# A nanobody against a Thermoactinomycetaceae WYL domain-containing protein

Target, the WYL domain-containing protein: MVDIVLQQAVRKNEPVEIIYMDNRAGAITQRQIRIYRMTAETVKAYCYERQAVRTFRRDHILAAQRGERRRGSRQ

Starting nanobody: QVQLQESGGGLVQAGGSLRLSCTYSGQTSSISAMGWFRQAPGKERETVATIKRSDGSIQYADAVKGRFTISRDNAKDTVYLEMNSLKPEDTAVYYCASVTLDSSGRFQINWGQGTQVTVSS

Structure prediction before any mutation:
């Protein structure tokens, strides 16, 4: 499910909301991202909260859903 | 909402074992992932182990691999952390957390109150 959401977002060039295991931010964080590229192990993406490109580990993404829609405003 | 209740912490000698339990209740169908986290005095909270609902995949922190096991019992609405070969460095407050979708479709992170684990040498 997580991988399917990420792969579809890359193909469609759409933002994704993720819950991420982030060692620096007290363990887990919520992020809106736009993915540029995926490998087997990583996701390179623009992070809207950081206003910067970051590399995320795929195995640290706990949950993902489409993000450009505001949650609860459009399904 | 999801409510979390941790148990099983305590004092144990180095090399010993403990089993932590986290019972969850409420809108449990909204849970996307669960995990165990810990915080030692003066340190930031860190991930210990996570389990995803979608495929059951598990991630461990490097420091606990081979010694700790996370598991989920859906019949009892409980997530476990089996801790073996405990070391003094494992001393911390251990927290259960869940990732849920609320009624607005937003992710929420819910935390338990924590349970103390103390490993003496």
């Amino acid at each position: 499910m997580v991988d399917i959401v990420l792969q579809q977002a890359v193909r469609k060039n759409e933002p994704v909301e993720i819950i991420y295991m982030d060692n620096r931010a007290g363990a887990i964080t919520q992020r809106q991202i736009r993915i540029y590229r995926m490998t087997a192990e990583t996701v390179k993406a623009y992070c809207y909260e950081r206003q910067a490109v970051r590399t995320f580990r795929r195995d640290h993404i706990l949950a993902a859903q489409r993000g450009e829609r505001r949650r609860g405003s459009r399904q | 909402q999801v409510q979390l209740q941790e148990s099983g912490g305590g004092l144990v000698q180095a090399g010993g074992s403990l089993r932590l339990s986290c019972t969850y209740s409420g809108q449990t169908s909204s849970i996307s992932a669960m995990g165990w986290f810990r915080q030692a005095p003066g340190k930031e909270r860190e991930t210990v182990a996570t389990i995803k609902r979608s495929d059951g995949s598990i991630q461990y922190a490097d420091a606990v691999k081979g010694r700790f096991t996370i598991s989920r019992d859906n019949a009892k609405d409980t997530v476990y952390l089996e801790m073996n070969s405990l070391k003094p460095e494992d001393t911390a407050v251990y927290y259960c957390a869940s990732v849920t979708l609320d009624s607005s479709g937003r992710f929420q992170i819910n935390w338990g109150q924590g349970t103390q684990v103390t490993v003496s040498s």

The site consists mainly of target strands, where the hydrophobic I19, M21, I28, L62, A63 and A64 lie alongside the polar E17, Q30 and Q65. From the nanobody's CDR3 loop, F107 rests against target E17, I19 and A63 to Q65, while V99 meets target I19 and I109 meets target I28. In CDR2, T50 and K52 lie against target L62, and framework residues F37 and T47 cover target M21, A27 and I28.

None of these binders has been made or tested, so all structures and binding effects are predictions. Numbering is sequential along each chain, without an antibody scheme. Every change is in the binder, and each design is built on and compared with the reference, the best design up to that point.

## The loops along the target's strands

Applied to the starting reference, A33G/S54Y is predicted to be binding-neutral. Position 33 in CDR1 only grazes target L62, with or without its methyl group. In CDR2, tyrosine 54 lies against target M1 as serine does, and elsewhere binder I109 gains contact with target I19. The larger ring brings no evident benefit, and neither change is kept.

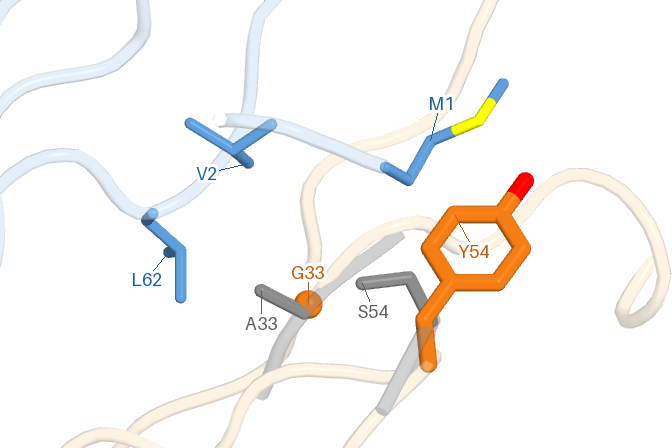
S54Y and A33G near target M1, V2 and L62, with old side chains in gray, new ones in orange and target residues in blue. Only one of the repeated predictions is pictured each time, with dashes for its possible hydrogen bonds; the text goes by what most predictions agree on, which may be fewer bonds.

Assessed for binding, the L101M/G105S design is predicted to hold the target about as strongly as the reference. Both changes are in CDR3. Methionine settles against target Q65, which leucine only brushes, and binder F107 gains contact with target Q30. Position 105 hydrogen-bonds to target Q65 through its backbone, which serine can do as well as glycine. The starting sequence remains the reference.

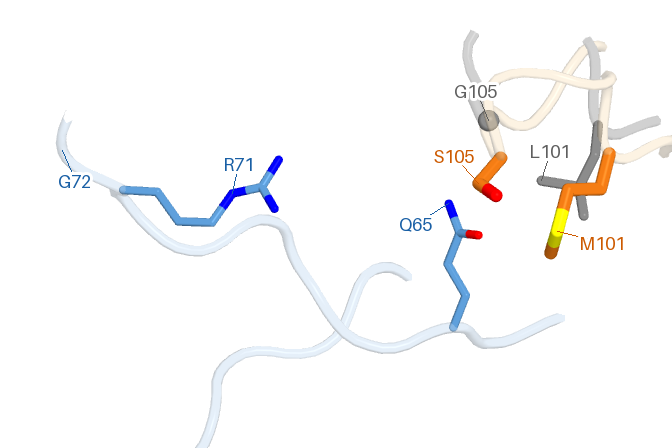
G105S and L101M with target Q65, R71 and G72.

Grafting S32Q/S104E onto the reference improves its predicted grip on the target. The contacts do not explain why. Glutamine 32 in CDR1 skims target L62 and A63 much as serine does, and glutamate 104 in CDR3 gives up a faint contact with target G72 without finding a lasting partner. Both changes are carried forward.

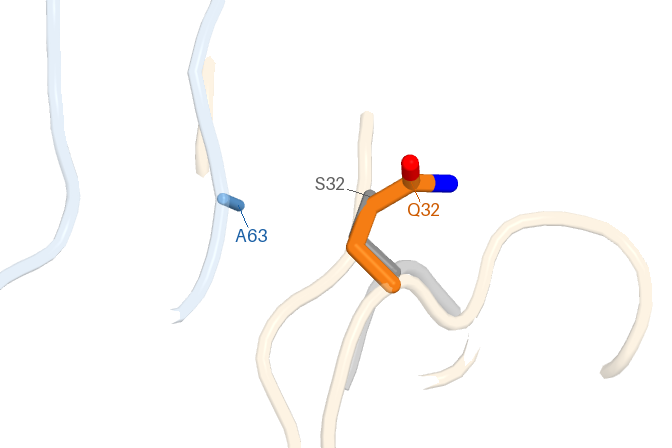
S32Q beside target A63.

Relative to this new reference, S54G/F107L is expected to bind better. Glycine 54 lets go of target M1. Leucine 107 keeps the phenylalanine's contacts with target E17 to I19 and A63 to Q65, and its backbone now hydrogen-bonds to target E17 and Q30. Binder L101 also closes onto target Q65, and binder I109 onto target I19. A smaller hydrophobic side chain may let CDR3 sit closer to the strands, although its effect cannot be separated from that of S54G. This design becomes the reference.

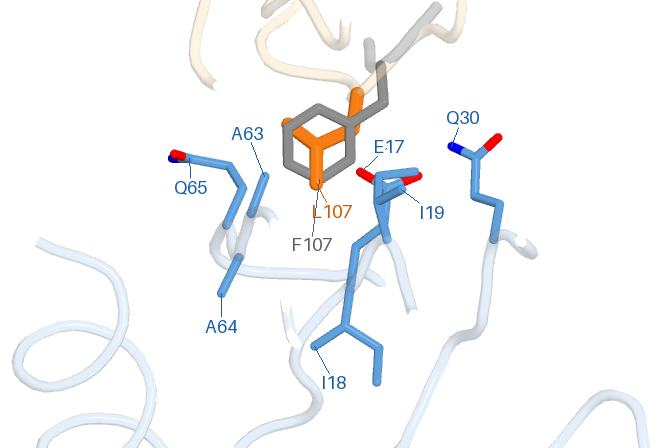
F107L among target E17, I18, I19, Q30, A63, A64 and Q65.

## Around target I19, L62 and Q65

Owing to T50P/L101H, the modelled complex weakens. Proline 50 keeps the contact with target L62 and adds target M21, while histidine 101 stays against target Q65 and hydrogen-bonds to it. Contacts alone would therefore suggest a gain. Possible hidden costs are that proline restricts the backbone and removes an amide hydrogen, and that histidine must shed water to form its bond. The pair is dropped.

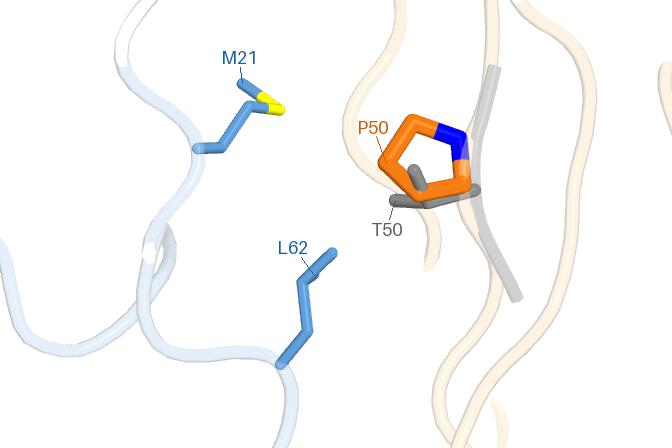
T50P with target M21 and L62.

Bearing V99Y/L107T, the binder is predicted to bind far less strongly. No reliable arrangement of the complex emerges, so only the old contacts can guide an explanation. Tyrosine may be too large for the place where valine meets target I19, and threonine too short and polar to cover the surface under leucine 107. Either could unseat CDR3, and the reference stands.

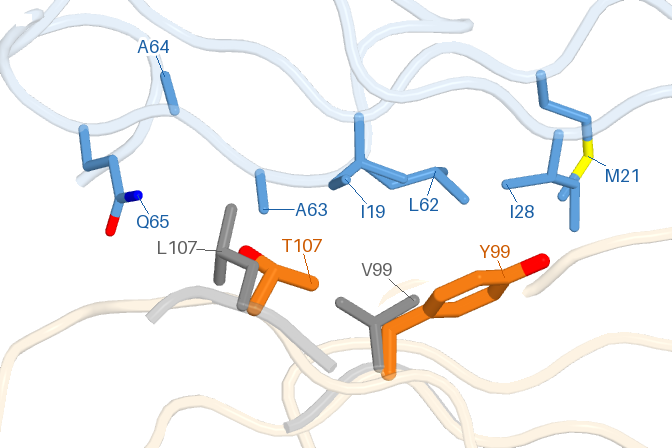
L107T and V99Y with target I19, M21, I28 and L62 to Q65.

Applied to the reference, A33I/G54R/V99I strongly disfavors binding in the prediction. Again the binder cannot be placed with confidence. In the reference, A33 lies against target L62 and V99 against target I19, while G54 has no lasting partner. All three side chains grow, so crowding is a plausible cause: even a hydrophobic surface accepts added hydrophobic bulk only where there is room. None is retained.

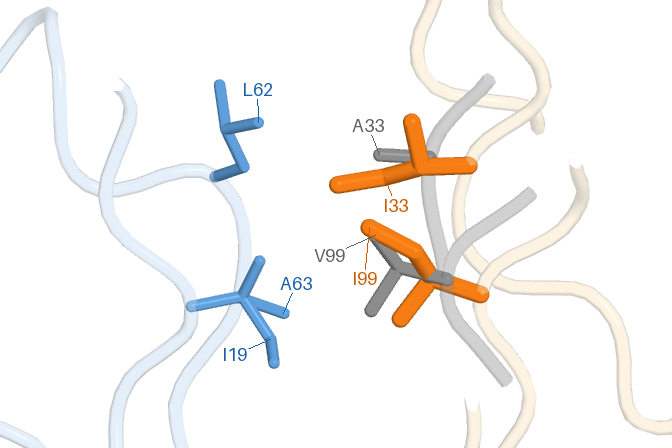
V99I and A33I with target I19, L62 and A63.

When T50S/L101R is assessed, its computed binding is weaker than that of the reference. Serine 50 preserves the contact with target L62. Arginine 101 replaces leucine's packing against target Q65 with hydrogen bonds to that residue and to the backbone of target A64. Meanwhile, binder L107 loses its backbone bond to target E17, which suggests that the new bonds come at the price of shifting the loop. The design is set aside.

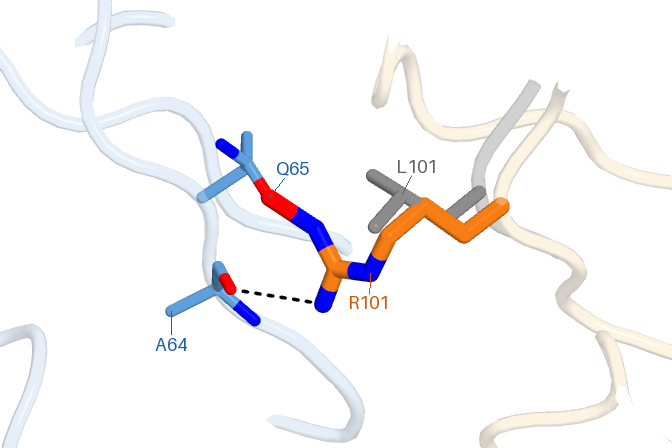
L101R beside target A64 and Q65.

Grafting A33L/G54W/L107Q onto the reference greatly loosens its predicted grip. The binding geometry is too uncertain to yield new contacts. Leucine 33 may crowd target L62, and glutamine 107 brings a polar amide to a place where leucine covers target I19, A63 and A64. Tryptophan adds considerable bulk at position 54, previously clear of the target. The loss cannot be assigned to one change, and all are discarded.

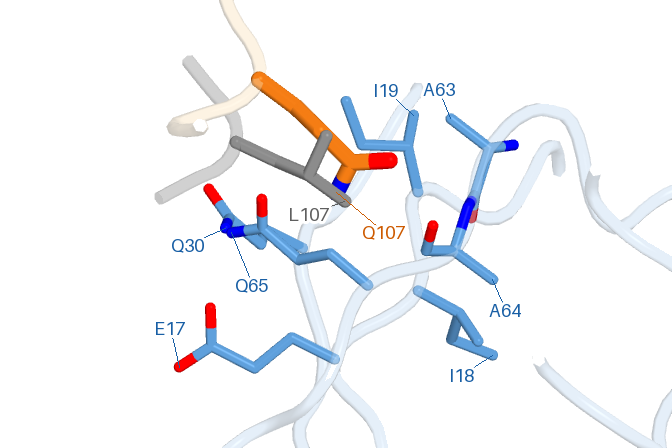
L107Q among target E17 to I19, Q30 and A63 to Q65.

Relative to the reference, L101Q/R106D is expected to bind far worse. In CDR3, aspartate 106 trades arginine's glancing contact with target E17 for a salt bridge to target R71, and binder Q59 gains a hydrogen bond to target D59. However, glutamine 101 only skims target A64 and Q65, and binder L107 loses its backbone bonds to both target E17 and Q30. An attractive charge pair apparently cannot make up for a poorly seated loop. The reference is unchanged.

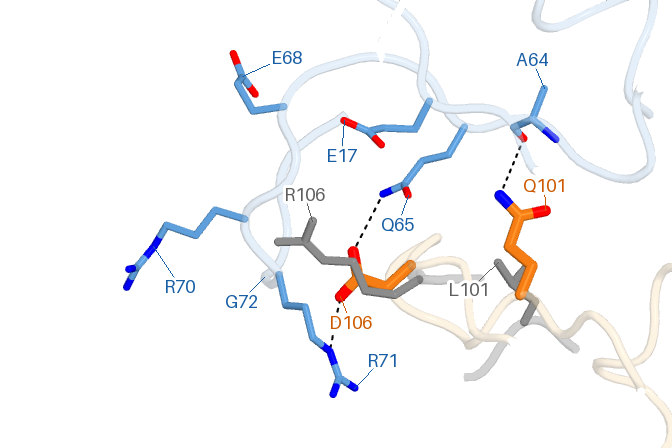
R106D and L101Q with target residues including E17, A64, Q65 and R71.

With A33S/L101V/G105R, the complex is predicted to weaken. Serine 33 stays against target L62 and adds a hydrogen bond to its backbone, and valine 101 still meets target Q65. Arginine 105 makes a backbone bond to target Q65 but brings its charge near target R66, a possible source of repulsion.

Other contacts rearrange as well. Binder Q32 bonds to the backbone of target A64, and binder K52 leaves target L62 to touch target D59 and bond to the backbone of target R58. Binder L107 again loses its bonds to target E17 and Q30, which may outweigh the additions. These changes are not kept.

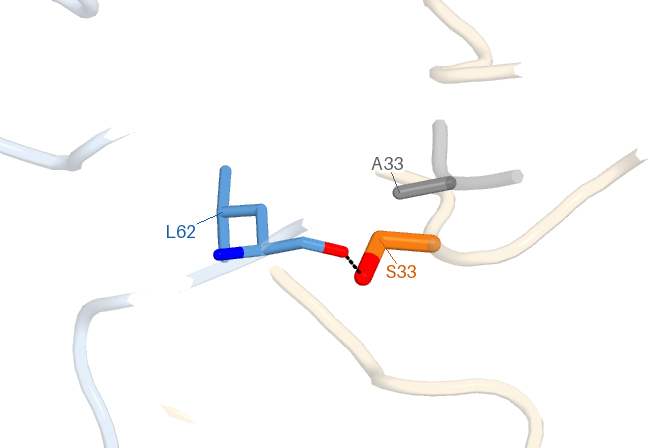
A33S beside target L62.

## CDR2 and the rim of the interface

Bearing T50A/R53F/D102T, the binder is predicted to bind the target more strongly. Alanine 50 lies against target L62 as threonine does, so this contact needs no hydroxyl. Neither position 53 in CDR2 nor position 102 in CDR3 engages the target consistently, before or after. The contacts leave the gain unexplained, and the three changes pass together into the reference.

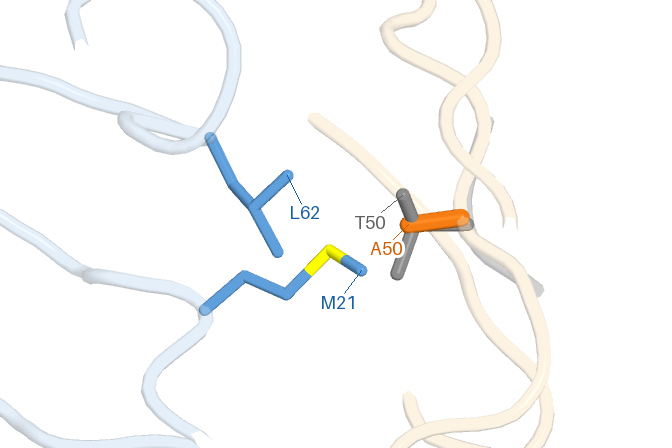
T50A with target M21 and L62.

Applied to that reference, K52P/E104Q/L107W is computed to disfavor binding strongly. No dependable structure of the complex results. In the reference, K52 lies against target L62 and hydrogen-bonds to the backbone of target I61, a role that proline is unlikely to fill. Tryptophan may also overfill the space used by leucine 107, whereas position 104 has no stable contact to lose. The design is dropped.

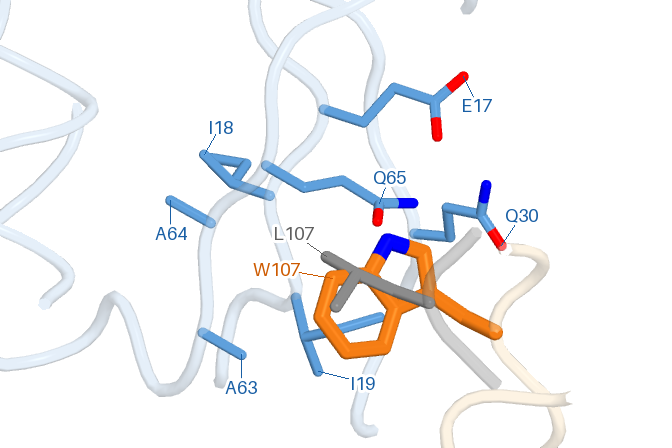
L107W among target E17 to I19, Q30 and A63 to Q65.

Assessed against the target, A50T/T100I/E104R is predicted to bind about as strongly as the reference. The restored threonine 50 still touches target L62, and CDR3 positions 100 and 104 remain without steady partners. Unless the changes offset one another, neither alanine at 50 nor a negative charge at 104 is essential to the earlier gains. The reference keeps A50, T100 and E104.

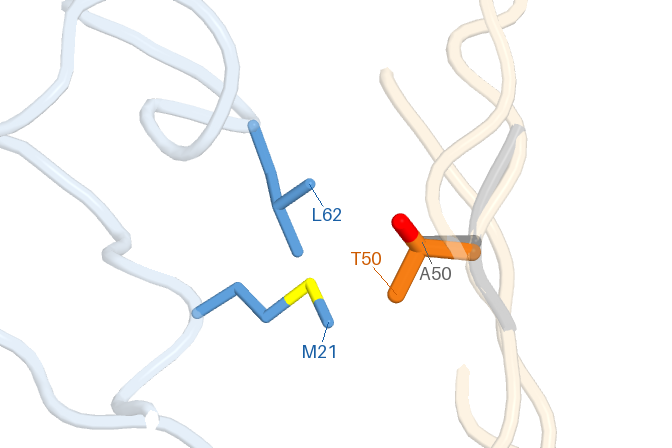
A50T with target M21 and L62.

Grafting T28V/M34V onto the reference leaves its predicted grip essentially unchanged. Neither CDR1 position makes lasting contact with the target in either form. Binder A33 loses its packing against target L62 at no apparent cost, suggesting that this contact contributes little. Neither change is adopted.

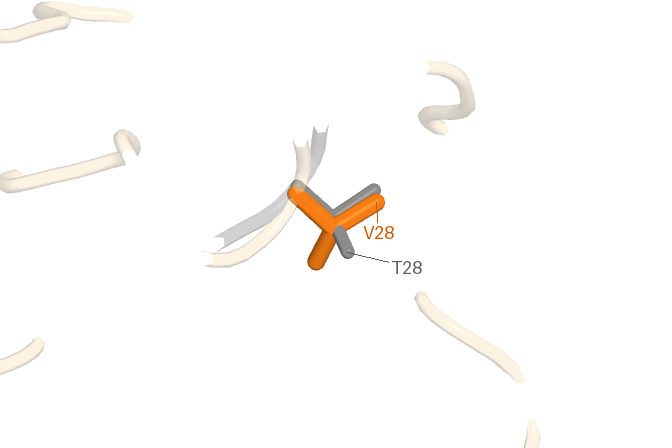
T28V, with no target residue near enough to be drawn.

## CDR3 between target E17 and Q65

Relative to the reference, G105L/R106H is expected to bind about the same. Before and after, position 105 only brushes target E17 and Q65, and position 106 only brushes target E17. Such marginal contact may explain why added bulk and reduced positive charge are tolerated. The reference stays as it is.

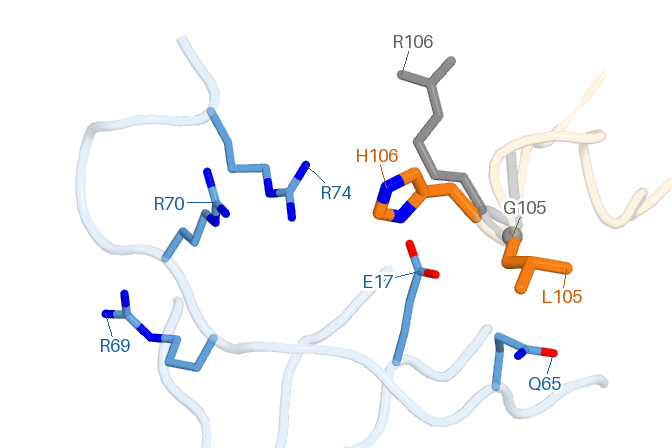
R106H and G105L with target E17, Q65, R69, R70 and R74.

Owing to V99I/L107Y, the modelled complex weakens greatly. Isoleucine 99 reaches target L62 as well as I19. Tyrosine 107 covers much the same surface as leucine and hydrogen-bonds to the backbone of target A64 and Q65, but its own backbone no longer bonds to target E17 and Q30.

Binder G105 gains a backbone bond to target Q65, and binder K65 approaches the like-charged target R57. Binder A33, L101 and I109 lose their packing against target L62, Q65 and I19, respectively. Several of these features recall the starting design with F107, so an aromatic ring may prop the loop away from the strands, although V99I could share the blame. Neither change is kept.

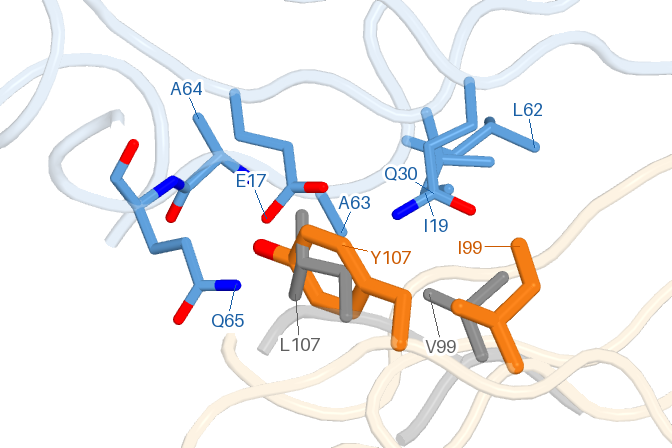
L107Y and V99I with target E17, I19, Q30 and L62 to Q65.

## The interface as a whole

The best design overall carries S32Q/T50A/R53F/S54G/D102T/S104E/F107L. It is predicted to bind far better than the starting nanobody, and its interface is modelled with confidence.

Final sequence: QVQLQESGGGLVQAGGSLRLSCTYSGQTSSIQAMGWFRQAPGKERETVAAIKFGDGSIQYADAVKGRFTISRDNAKDTVYLEMNSLKPEDTAVYYCASVTLTSEGRLQINWGQGTQVTVSS

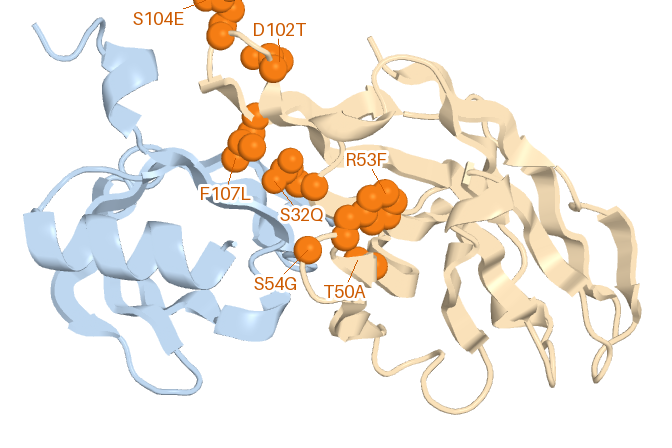
The whole final complex, with the target in pale blue, the binder in pale orange and side chains that differ from the start as orange spheres.

The predictions favor a binder that lays moderately sized aliphatic side chains across the target's strands. Because every design combines changes, the preferences at single positions are inferences. The best supported is leucine at binder position 107, covering target I19 and A63 to Q65 while its backbone bonds to target E17 and Q30. Around it, the favored binder places V99 on target I19, I109 on target I19 and I28, and a nonpolar residue such as leucine at 101 on target Q65.

At target L62, the predictions favor small binder residues, alanine or glycine at 33 and alanine or threonine at 50, together with K52, which bonds to the backbone of target I61. Binder Q32 meets target A63, and binder D55 meets target M1. The aromatic F37 and W111 of the framework cover target I28, and binder T47 and Q59 cover target M21, though alternatives to these four are unexplored. Binder positions 28, 34, 100 and 104 appear tolerant.

The predictions disfavor designs with larger hydrophobic or aromatic residues at binder positions 33 or 99, polar or aromatic residues at 107, polar residues at 101, or proline at 50 or 52. Above all, they favor preserving the backbone bonds of L107, since every design that exchanges them for hydrogen bonds or a salt bridge elsewhere is predicted to bind less well.